The target is the ligand-binding domain of mouse ephrin type-A receptor 1: EVTLMDTSTAQGELGWLLDPPETGWSEVQQMLNGTPLYMYQDCPIQEGGDTDHWLRSNWIYRGEEASRIYVELQFTVRDCKSFPGGAGPLGCKETFNLFYMESDQDVGIQLRRPLFQKVTTVAADQSFTIRDLASGSVKLNVERCSLGHLTRRGLYLAFHNPGSCVALVSVRVFYQRCAETVH

The starting design is a 92-residue minibinder: GKLSKYQDENGNLSVLFANIWYAAMLKAADRFSEDDLEEVIESRKQLIEKAKKILKKTGDPDYKRDIKELEKNLREFERILERKRRERRRRQ

Backbone model:
């Protein structure tokens, strides 16, 4: 596997694009054993309904050699029924959506929502409860998916939150090197 | 792999990750009932005790700093609960 981008190895703030900039996704940092981990969280408990919160990565250089690109997400999601202050089943979600857009160049601060294509709806195998939180028994969920064959020099990822309380702990973009010898 | 240092032997995330969840709940705490606030407060106290035990075993200064933050946010939840209790007593 060849890694094109991995947030878990970042040595500083990620600086991804937020929409809205103040009330949706936010960058957070967790220190452990002197090592920072930068990640994104969005937990719209106080909004009480469906949200339209977007997070877009920085431009990810692919180059010209790798065509099939994979994404691996490690994340937590709150269980709606076990936490106080939720909007109930209709207002609280336990999923979020992954999108991507190819681009031959960095387009800066423009989100360009209409150009993004949906990859999948991401759901947790295990959402955590307030009891899990209190006891320290919160586990990471892992989602791995393919973006298919890409042809442009790079790409963006985007994450759409329709009302879940989510911590996106790491994002990794990679491809697999083909067998080197073909006879 | 690279996140394993943030996990224990059972795959549980470090208890310090809870800070980001409790901060999110504090933003909405005015909307919580008294019973819900009591539950959040109790869950936070249990987590703080677990974090203090880990601090004793490891000596990690990140735990010391983050326990102070957990305690600060706990006091904010307690203030909100006391305000709601006062408001209920005035209605009686």
């Amino acid at each position: 596997e060849v890694t094109l981008m991995d947030t878990s190895t970042a040595q500083g703030e990620l600086g991804w694009l937020l929409d809205p900039p103040e009330t949706g996704w936010s960058e957070v940092q967790q220190m452990l054993n002197g090592t920072p981990l930068y990640m994104y969280q969005d937990c719209p408990i106080q909004e009480g309904g469906d949200t339209d919160h977007w997070l877009r990565s920085n431009w990810i250089y692919r180059g010209e050699e790798a065509s099939r690109i994979y994404v691996e997400l490690q994340f937590t999601v709150r269980d709606c029924k076990s936490f106080p202050g939720g909007a109930g089943p209709l207002g609280c979600k336990e999923t979020f959506n992954l999108f991507y857009m190819e681009s031959d160049q960095d387009v800066g601060i423009q989100l360009r929502r209409p150009l993004f294509q949906k990859v999948t709806t991401v759901a947790a195998d295990q959402s955590f409860t307030i009891r899990d939180l209190a006891s320290g028994s919160v586990k990471l969920n892992v989602e791995r998916c393919s973006l298919g064959h890409l042809t442009r020099r790079g790409l963006y990822l985007a994450f759409h939150n329709p009302g879940s309380c989510v911590a996106l702990v790491s994002v990794r973009v990679f491809y697999q090197r083909c067998a080197e010898t073909v006879h | 792999g690279k996140l394993s240092k943030y996990q224990d032997e059972n795959g549980n995330l470090s208890v310090l990750f809870a800070n980001i969840w409790y901060a999110a709940m504090l933003k909405a705490a005015d909307r919580f009932s008294e019973d819900d606030l009591e539950e959040v407060i109790e869950s936070r106290k249990q987590l703080i005790e677990k974090a203090k035990k880990i601090l004793k075993k490891t000596g990690d200064p990140d735990y010391k700093r983050d326990i102070k933050e957990l305690e600060k946010n706990l006091r904010e939840f307690e203030r909100i609960l006391e305000r709601k209790r006062r408001e209920r007593r005035r209605r009686q």

The site combines a strand surface, including target Gln30, Leu37, Met39 and Gln41, with a hydrophobic patch around target Cys43, Phe128, Leu133 and Cys165. The binder lays its first helix across both. Its N-terminal loop runs beside target Val138 to Leu140, its second helix meets target Pro84 and Ile130, and its third lies near target Met31. All structures and outcomes here come from prediction, and none rests on a binding measurement.

The first design combines Arg31Lys, Glu39Ile and Asp60Glu, and is predicted to bind about as well as the start. Lys31 keeps the arginine's hydrogen bond to the backbone of target Gln46 but loses the one to target Ile45. Ile39 rests against target Ile130 as the glutamate did, and Glu60 makes no lasting contact. The starting sequence remains the working design.

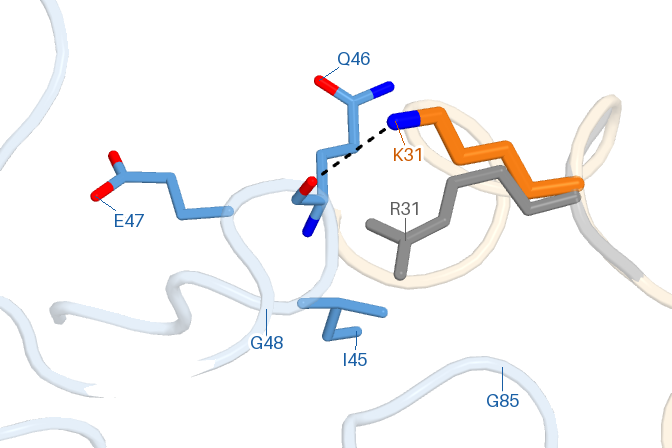
Arg31Lys beside target Ile45, Gln46 and Glu47, with the old side chain gray, the new one orange and target residues blue. Each close-up shows one of several predicted models, with close polar atoms joined by dashes; the text counts only contacts that most of the models share.

Ile20Phe, Trp21Phe, Asp36Glu and Lys50Val together are predicted to boost binding. Where Ile20 touched target Val28 and Gln41, Phe20 spreads over target Gln41, Asp42, Cys43, Cys165 and Val166. Phe21 retains the tryptophan's contacts with target Phe128, Leu133 and Cys165. Glu36 stays on target Pro84, while Val50 gives up a hydrogen bond to target Ser135. Adjacent phenyl rings may fit the hydrophobic patch better, though their effect is not isolated. All four substitutions enter the working design.

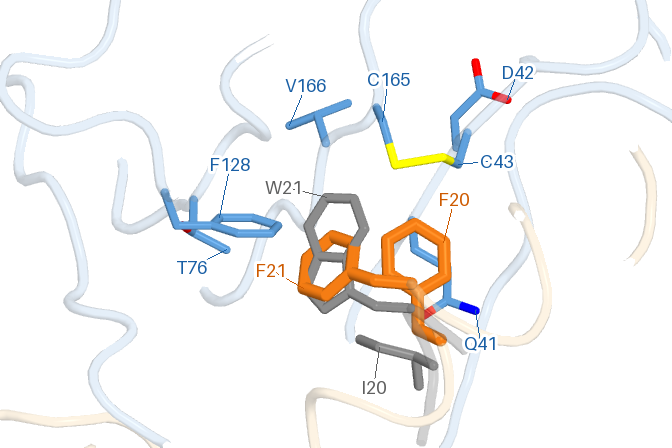
Trp21Phe and Ile20Phe among target Gln41, Cys43, Phe128 and Cys165.

With Leu3Met, Gln7Met, Arg31Leu and Asp60Tyr, the modelled interface deteriorates sharply. The binder has no reliable placement, so only the old contacts offer clues. Leu3 sat among target Leu37, Gln74, Leu140 and Val169, while Arg31 and Asp60 hydrogen-bonded to the target backbone. Disturbing both ends of the interface at once may be too much, and the set is dropped.

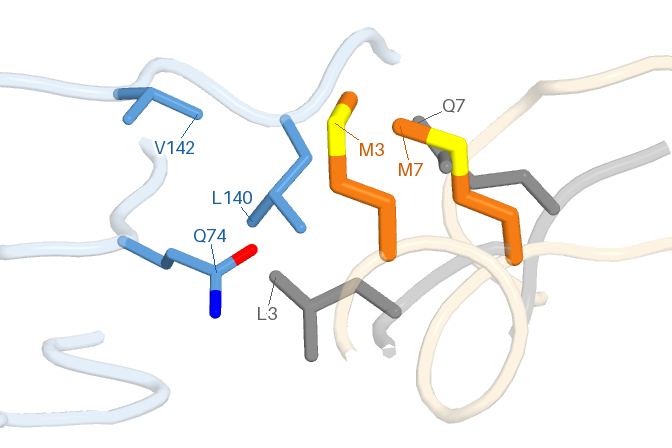
Leu3Met and Gln7Met near target Gln74, Leu140 and Val142, with the old binder laid onto the new pose.

A design carrying Ala18Leu, Gln46Glu and Lys57Glu is predicted to bind far worse, and its position on the target is uncertain. Ala18 had touched target Leu133, binder Gln46 only grazed target Ala134, and Lys57 had no consistent partner. These modest contacts do not explain so large a loss. The working design is unchanged.

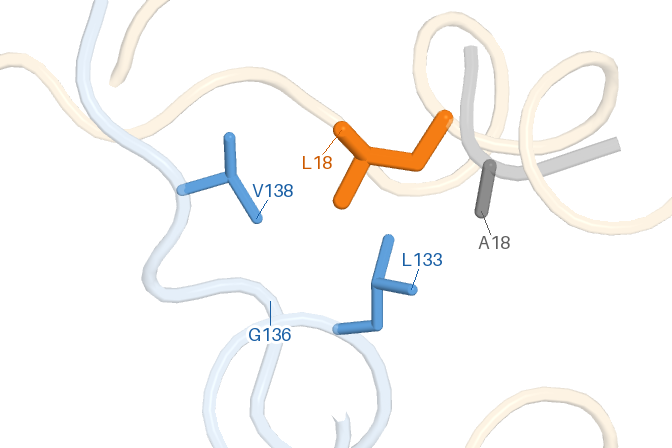
Ala18Leu beside target Leu133, Gly136 and Val138.

Leu13Tyr, Ala24Lys, Ala28Leu and Arg31Tyr are expected to hurt badly and are not kept. No dependable complex emerges. Previously, Leu13 paired its backbone with target Val138, Ala24 faced target Cys43, and Ala28 and Arg31 met the target helix at Gln46. The alanines may allow a close approach that longer side chains obstruct, although either tyrosine could also be responsible.

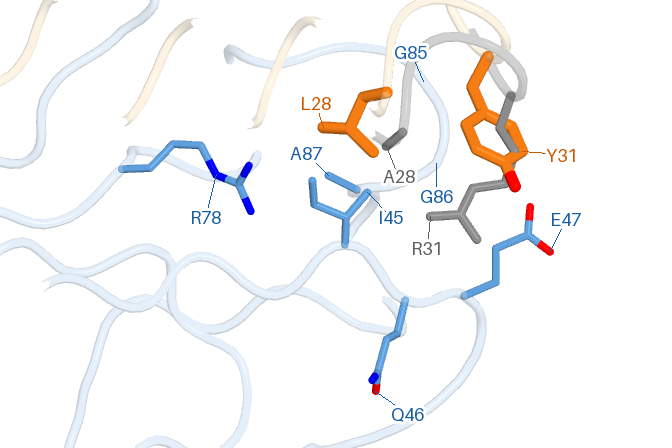
Arg31Tyr and Ala28Leu near target Ile45, Gln46, Glu47 and Arg78.

The next set, Leu3Val, Phe21His, Lys27Tyr and Asp62Leu, is predicted to diminish binding. His21 forms hydrogen bonds to target Gln41 and Ala167, and Tyr27 forms one to target Glu47. However, the binder shifts: Val3 loses the leucine's packing, Leu62 lacks the aspartate's bonds to the backbone of target Leu32 through Gly34, and binder Tyr22, Ala24 and Met25 lose contacts. The new polar interactions apparently fail to repay these losses, and the working design stands.

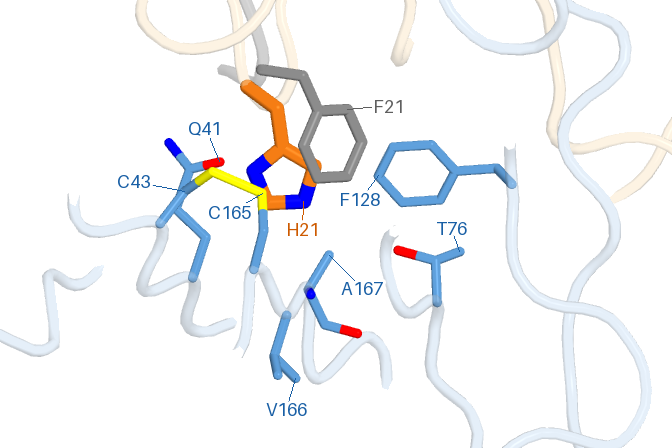
Phe21His among target Gln41, Cys43, Phe128 and Ala167.

Combining Leu16His, Tyr22Leu, Met25Tyr and Asp62Leu gives a design predicted to bind much worse, with no trustworthy placement. Tyr22 had covered target Leu133, Met25 lay against target Phe83, and Leu16 brushed the strand at target Gln30. Leucine at 62 again removes a carboxylate that bonded to the target backbone, a possible shared cause with the previous design. None of these substitutions is retained.

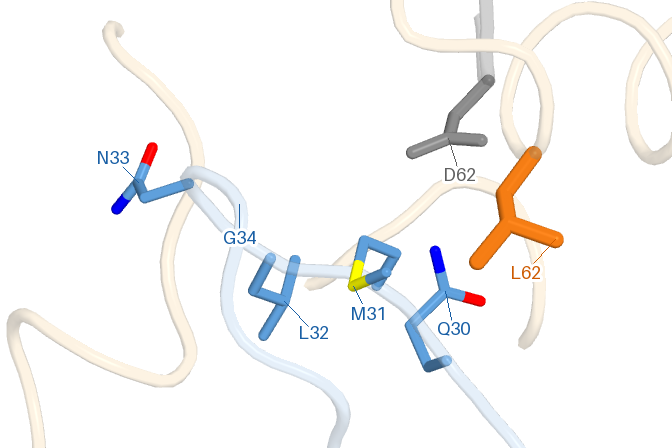
Asp62Leu beside the target segment from Gln30 to Gly34.

With Lys5Pro and Asp66Glu, the modelled interface improves. Pro5 lies against target Leu37, whereas the lysine touched target Thr35, and Glu66 preserves the hydrogen bond to target Gln30. Binder Tyr6 gains hydrogen bonds to the backbone of target Tyr38 and Val169, and the backbone of binder Leu16 gains one to target Gln30. Proline restricts the backbone and may hold the loop in a useful shape. Both substitutions are carried forward.

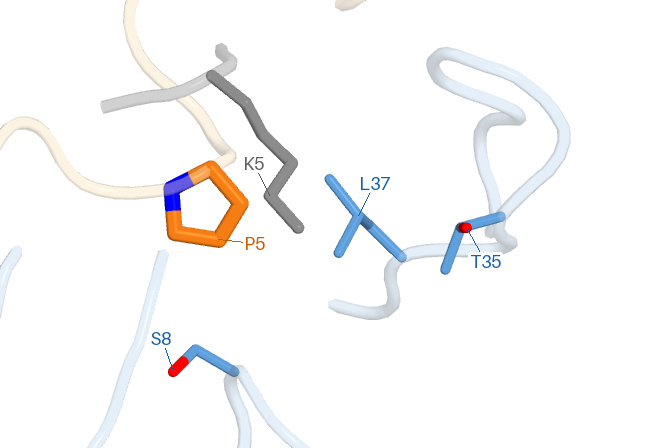
Lys5Pro near target Ser8, Thr35 and Leu37.

Phe17Ile paired with Asp62Ile is predicted to diminish binding greatly. Phe17 lay across target Gln30 and Met39, but Ile17 meets target Thr76 and Val138 as the binder moves. Ile62 touches target Met31 and loses the hydrogen bond to target Asn33. The contacts just gained by binder Pro5 and Tyr6 also vanish. The ring, the carboxylate or both probably help position the binder, and the working design keeps them.

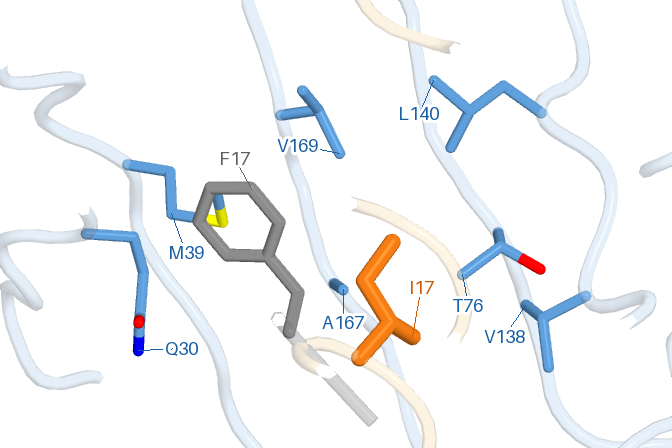
Phe17Ile with target Gln30, Met39, Thr76 and Val138.

Phe20Met and Leu47Gly are expected to hurt severely. Met20 still reaches target Gln41 but trades target Cys43 for Ala167. Gly47 keeps a backbone hydrogen bond to target Ala134 while losing the leucine's packing there. A flexible chain may replace a flat ring poorly, and glycine may also destabilize the second helix. The pair is set aside.

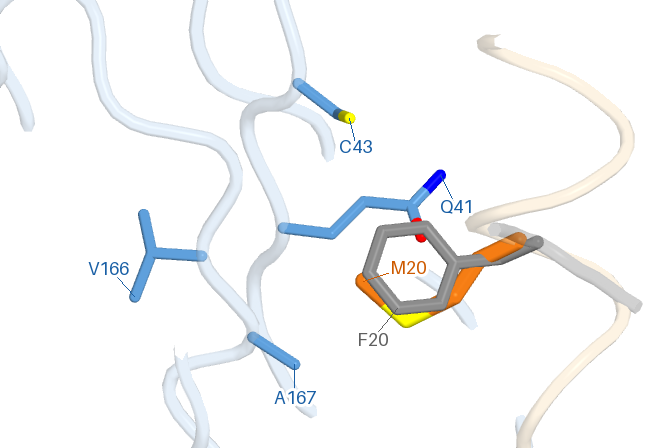
Phe20Met among target Gln41, Cys43, Val166 and Ala167.

The design with Ser4Asn, Ala18Leu, Ala23Glu and Lys57Glu is predicted to bind better and becomes the working design. Asn4 turns a glancing contact with target Gln74 into a hydrogen bond. Leu18 reaches target Leu133 and Val138, plausibly filling hydrophobic space that alanine left open. Neither glutamate holds a steady target contact. Ala18Leu and Lys57Glu both appeared in an earlier, heavily disfavored set, so their effect seems to depend on the surrounding sequence.

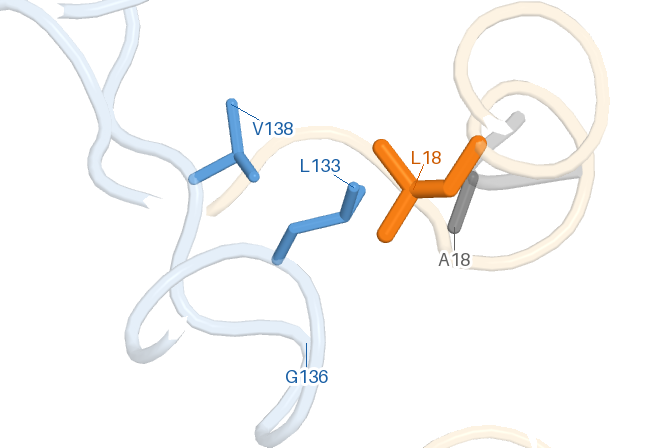
Ala18Leu with target Leu133, Gly136 and Val138.

Gln46Glu, Leu70Phe and Phe77Leu are expected to help slightly, and all are kept. Binder Glu46 rests on target Ala134 as the glutamine did, and binder positions 70 and 77 have no regular target partner before or after. The contacts give no clear reason for the small gain. The working design now contains Leu18, Glu46 and Glu57, the very trio that fared poorly in an earlier background.

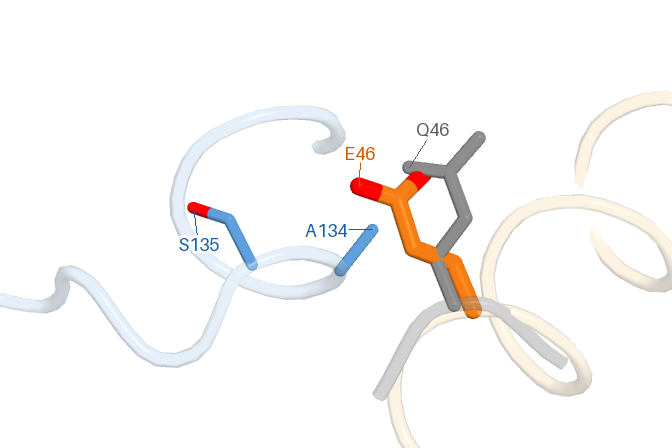
Binder Gln46Glu beside target Ala134 and Ser135.

On introducing Asn12Trp and Phe20Asn, the modelled interface deteriorates markedly. Trp12 lies along target Ser137 to Lys139 but loses the asparagine's hydrogen bond to that lysine. Asn20 offers only a backbone hydrogen bond to target Gln41, where the ring had covered target Ser26, Val28 and Gln41 through Cys43. As with methionine, this suggests that position 20 needs a broad nonpolar face, though neither substitution occurs alone. The working design stays as it is.

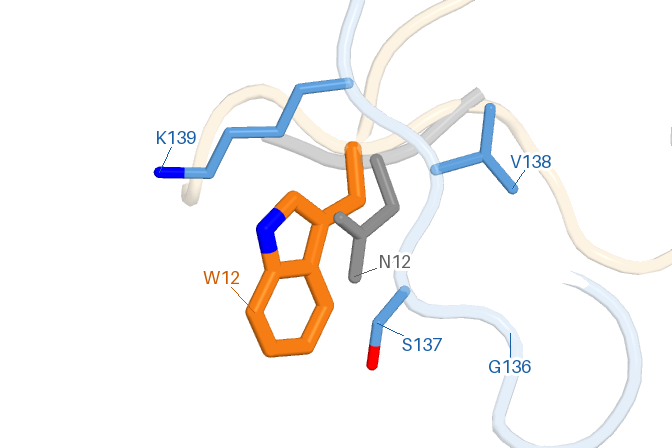
Asn12Trp along target Gly136, Ser137, Val138 and Lys139.

Val15Asn with Leu16His is predicted to bind far worse and is not adopted. The binder cannot be placed with confidence. Val15 had only skimmed target Gly136, but Leu16 sat against target Gln30 and Leu32. Making the start of the first helix more polar may undermine that packing, which would fit the earlier design containing Leu16His.

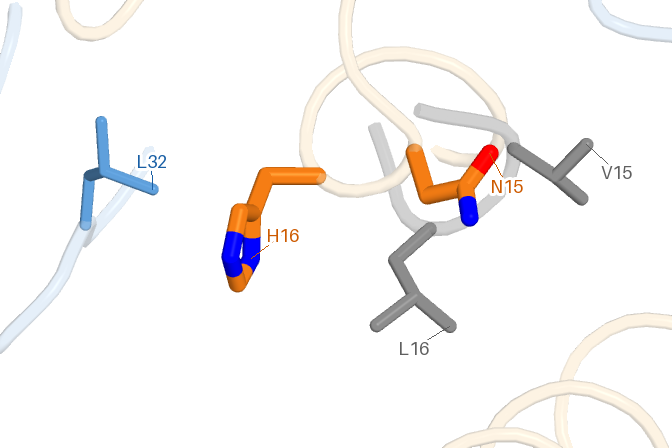
Leu16His and Val15Asn near target Leu32, with the old binder superimposed on the new pose.

The best design overall is the working design completed by Gln46Glu, Leu70Phe and Phe77Leu. It also carries Ser4Asn, Lys5Pro, Ala18Leu, Ile20Phe, Trp21Phe, Ala23Glu, Asp36Glu, Lys50Val, Lys57Glu and Asp66Glu. Its interface is modelled with confidence, and it is predicted to bind far better than the start.

Its sequence is: GKLNPYQDENGNLSVLFLNFFYEAMLKAADRFSEDELEEVIESRKELIEVAKKILKETGDPDYKREIKEFEKNLRELERILERKRRERRRRQ

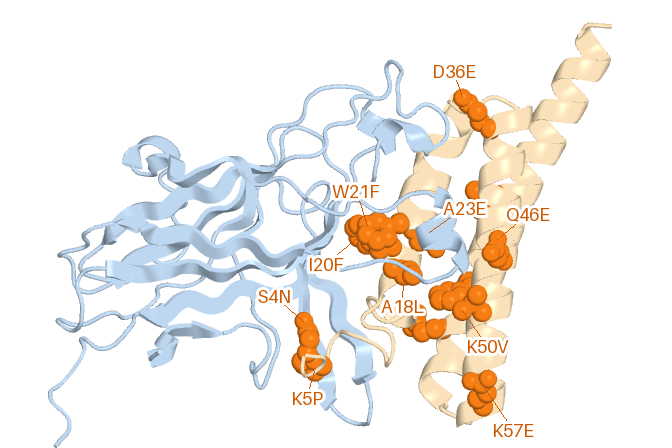
The whole final complex, with the target pale blue, the binder pale orange and side chains that differ from the start as orange spheres.

Against this target, the predictions favor a hydrophobic face on the first helix. Phe17 covers the strands at target Gln30 and Met39, Phe20 and Phe21 meet around target Cys43, and Leu18 reaches target Leu133 and Val138. Farther along, they favor keeping small residues at binder positions 24 and 28, and a hydrogen-bond donor such as arginine or lysine at 31. In the binder's N-terminal loop, the preferred arrangement has Pro5, Tyr6 and Leu13 for packing, with Asn4 and Asn12 bonding to target Gln74 and Lys139.

The predictions disfavor designs that remove the rings at binder positions 17 or 20, put histidine at 16 or 21, place glycine at 47, or make Asp62 hydrophobic. Extra hydrogen bonds do not appear to compensate for displacing the first helix. Each of these preferences is inferred from grouped substitutions, and a combination disfavored in one sequence can be accommodated in another.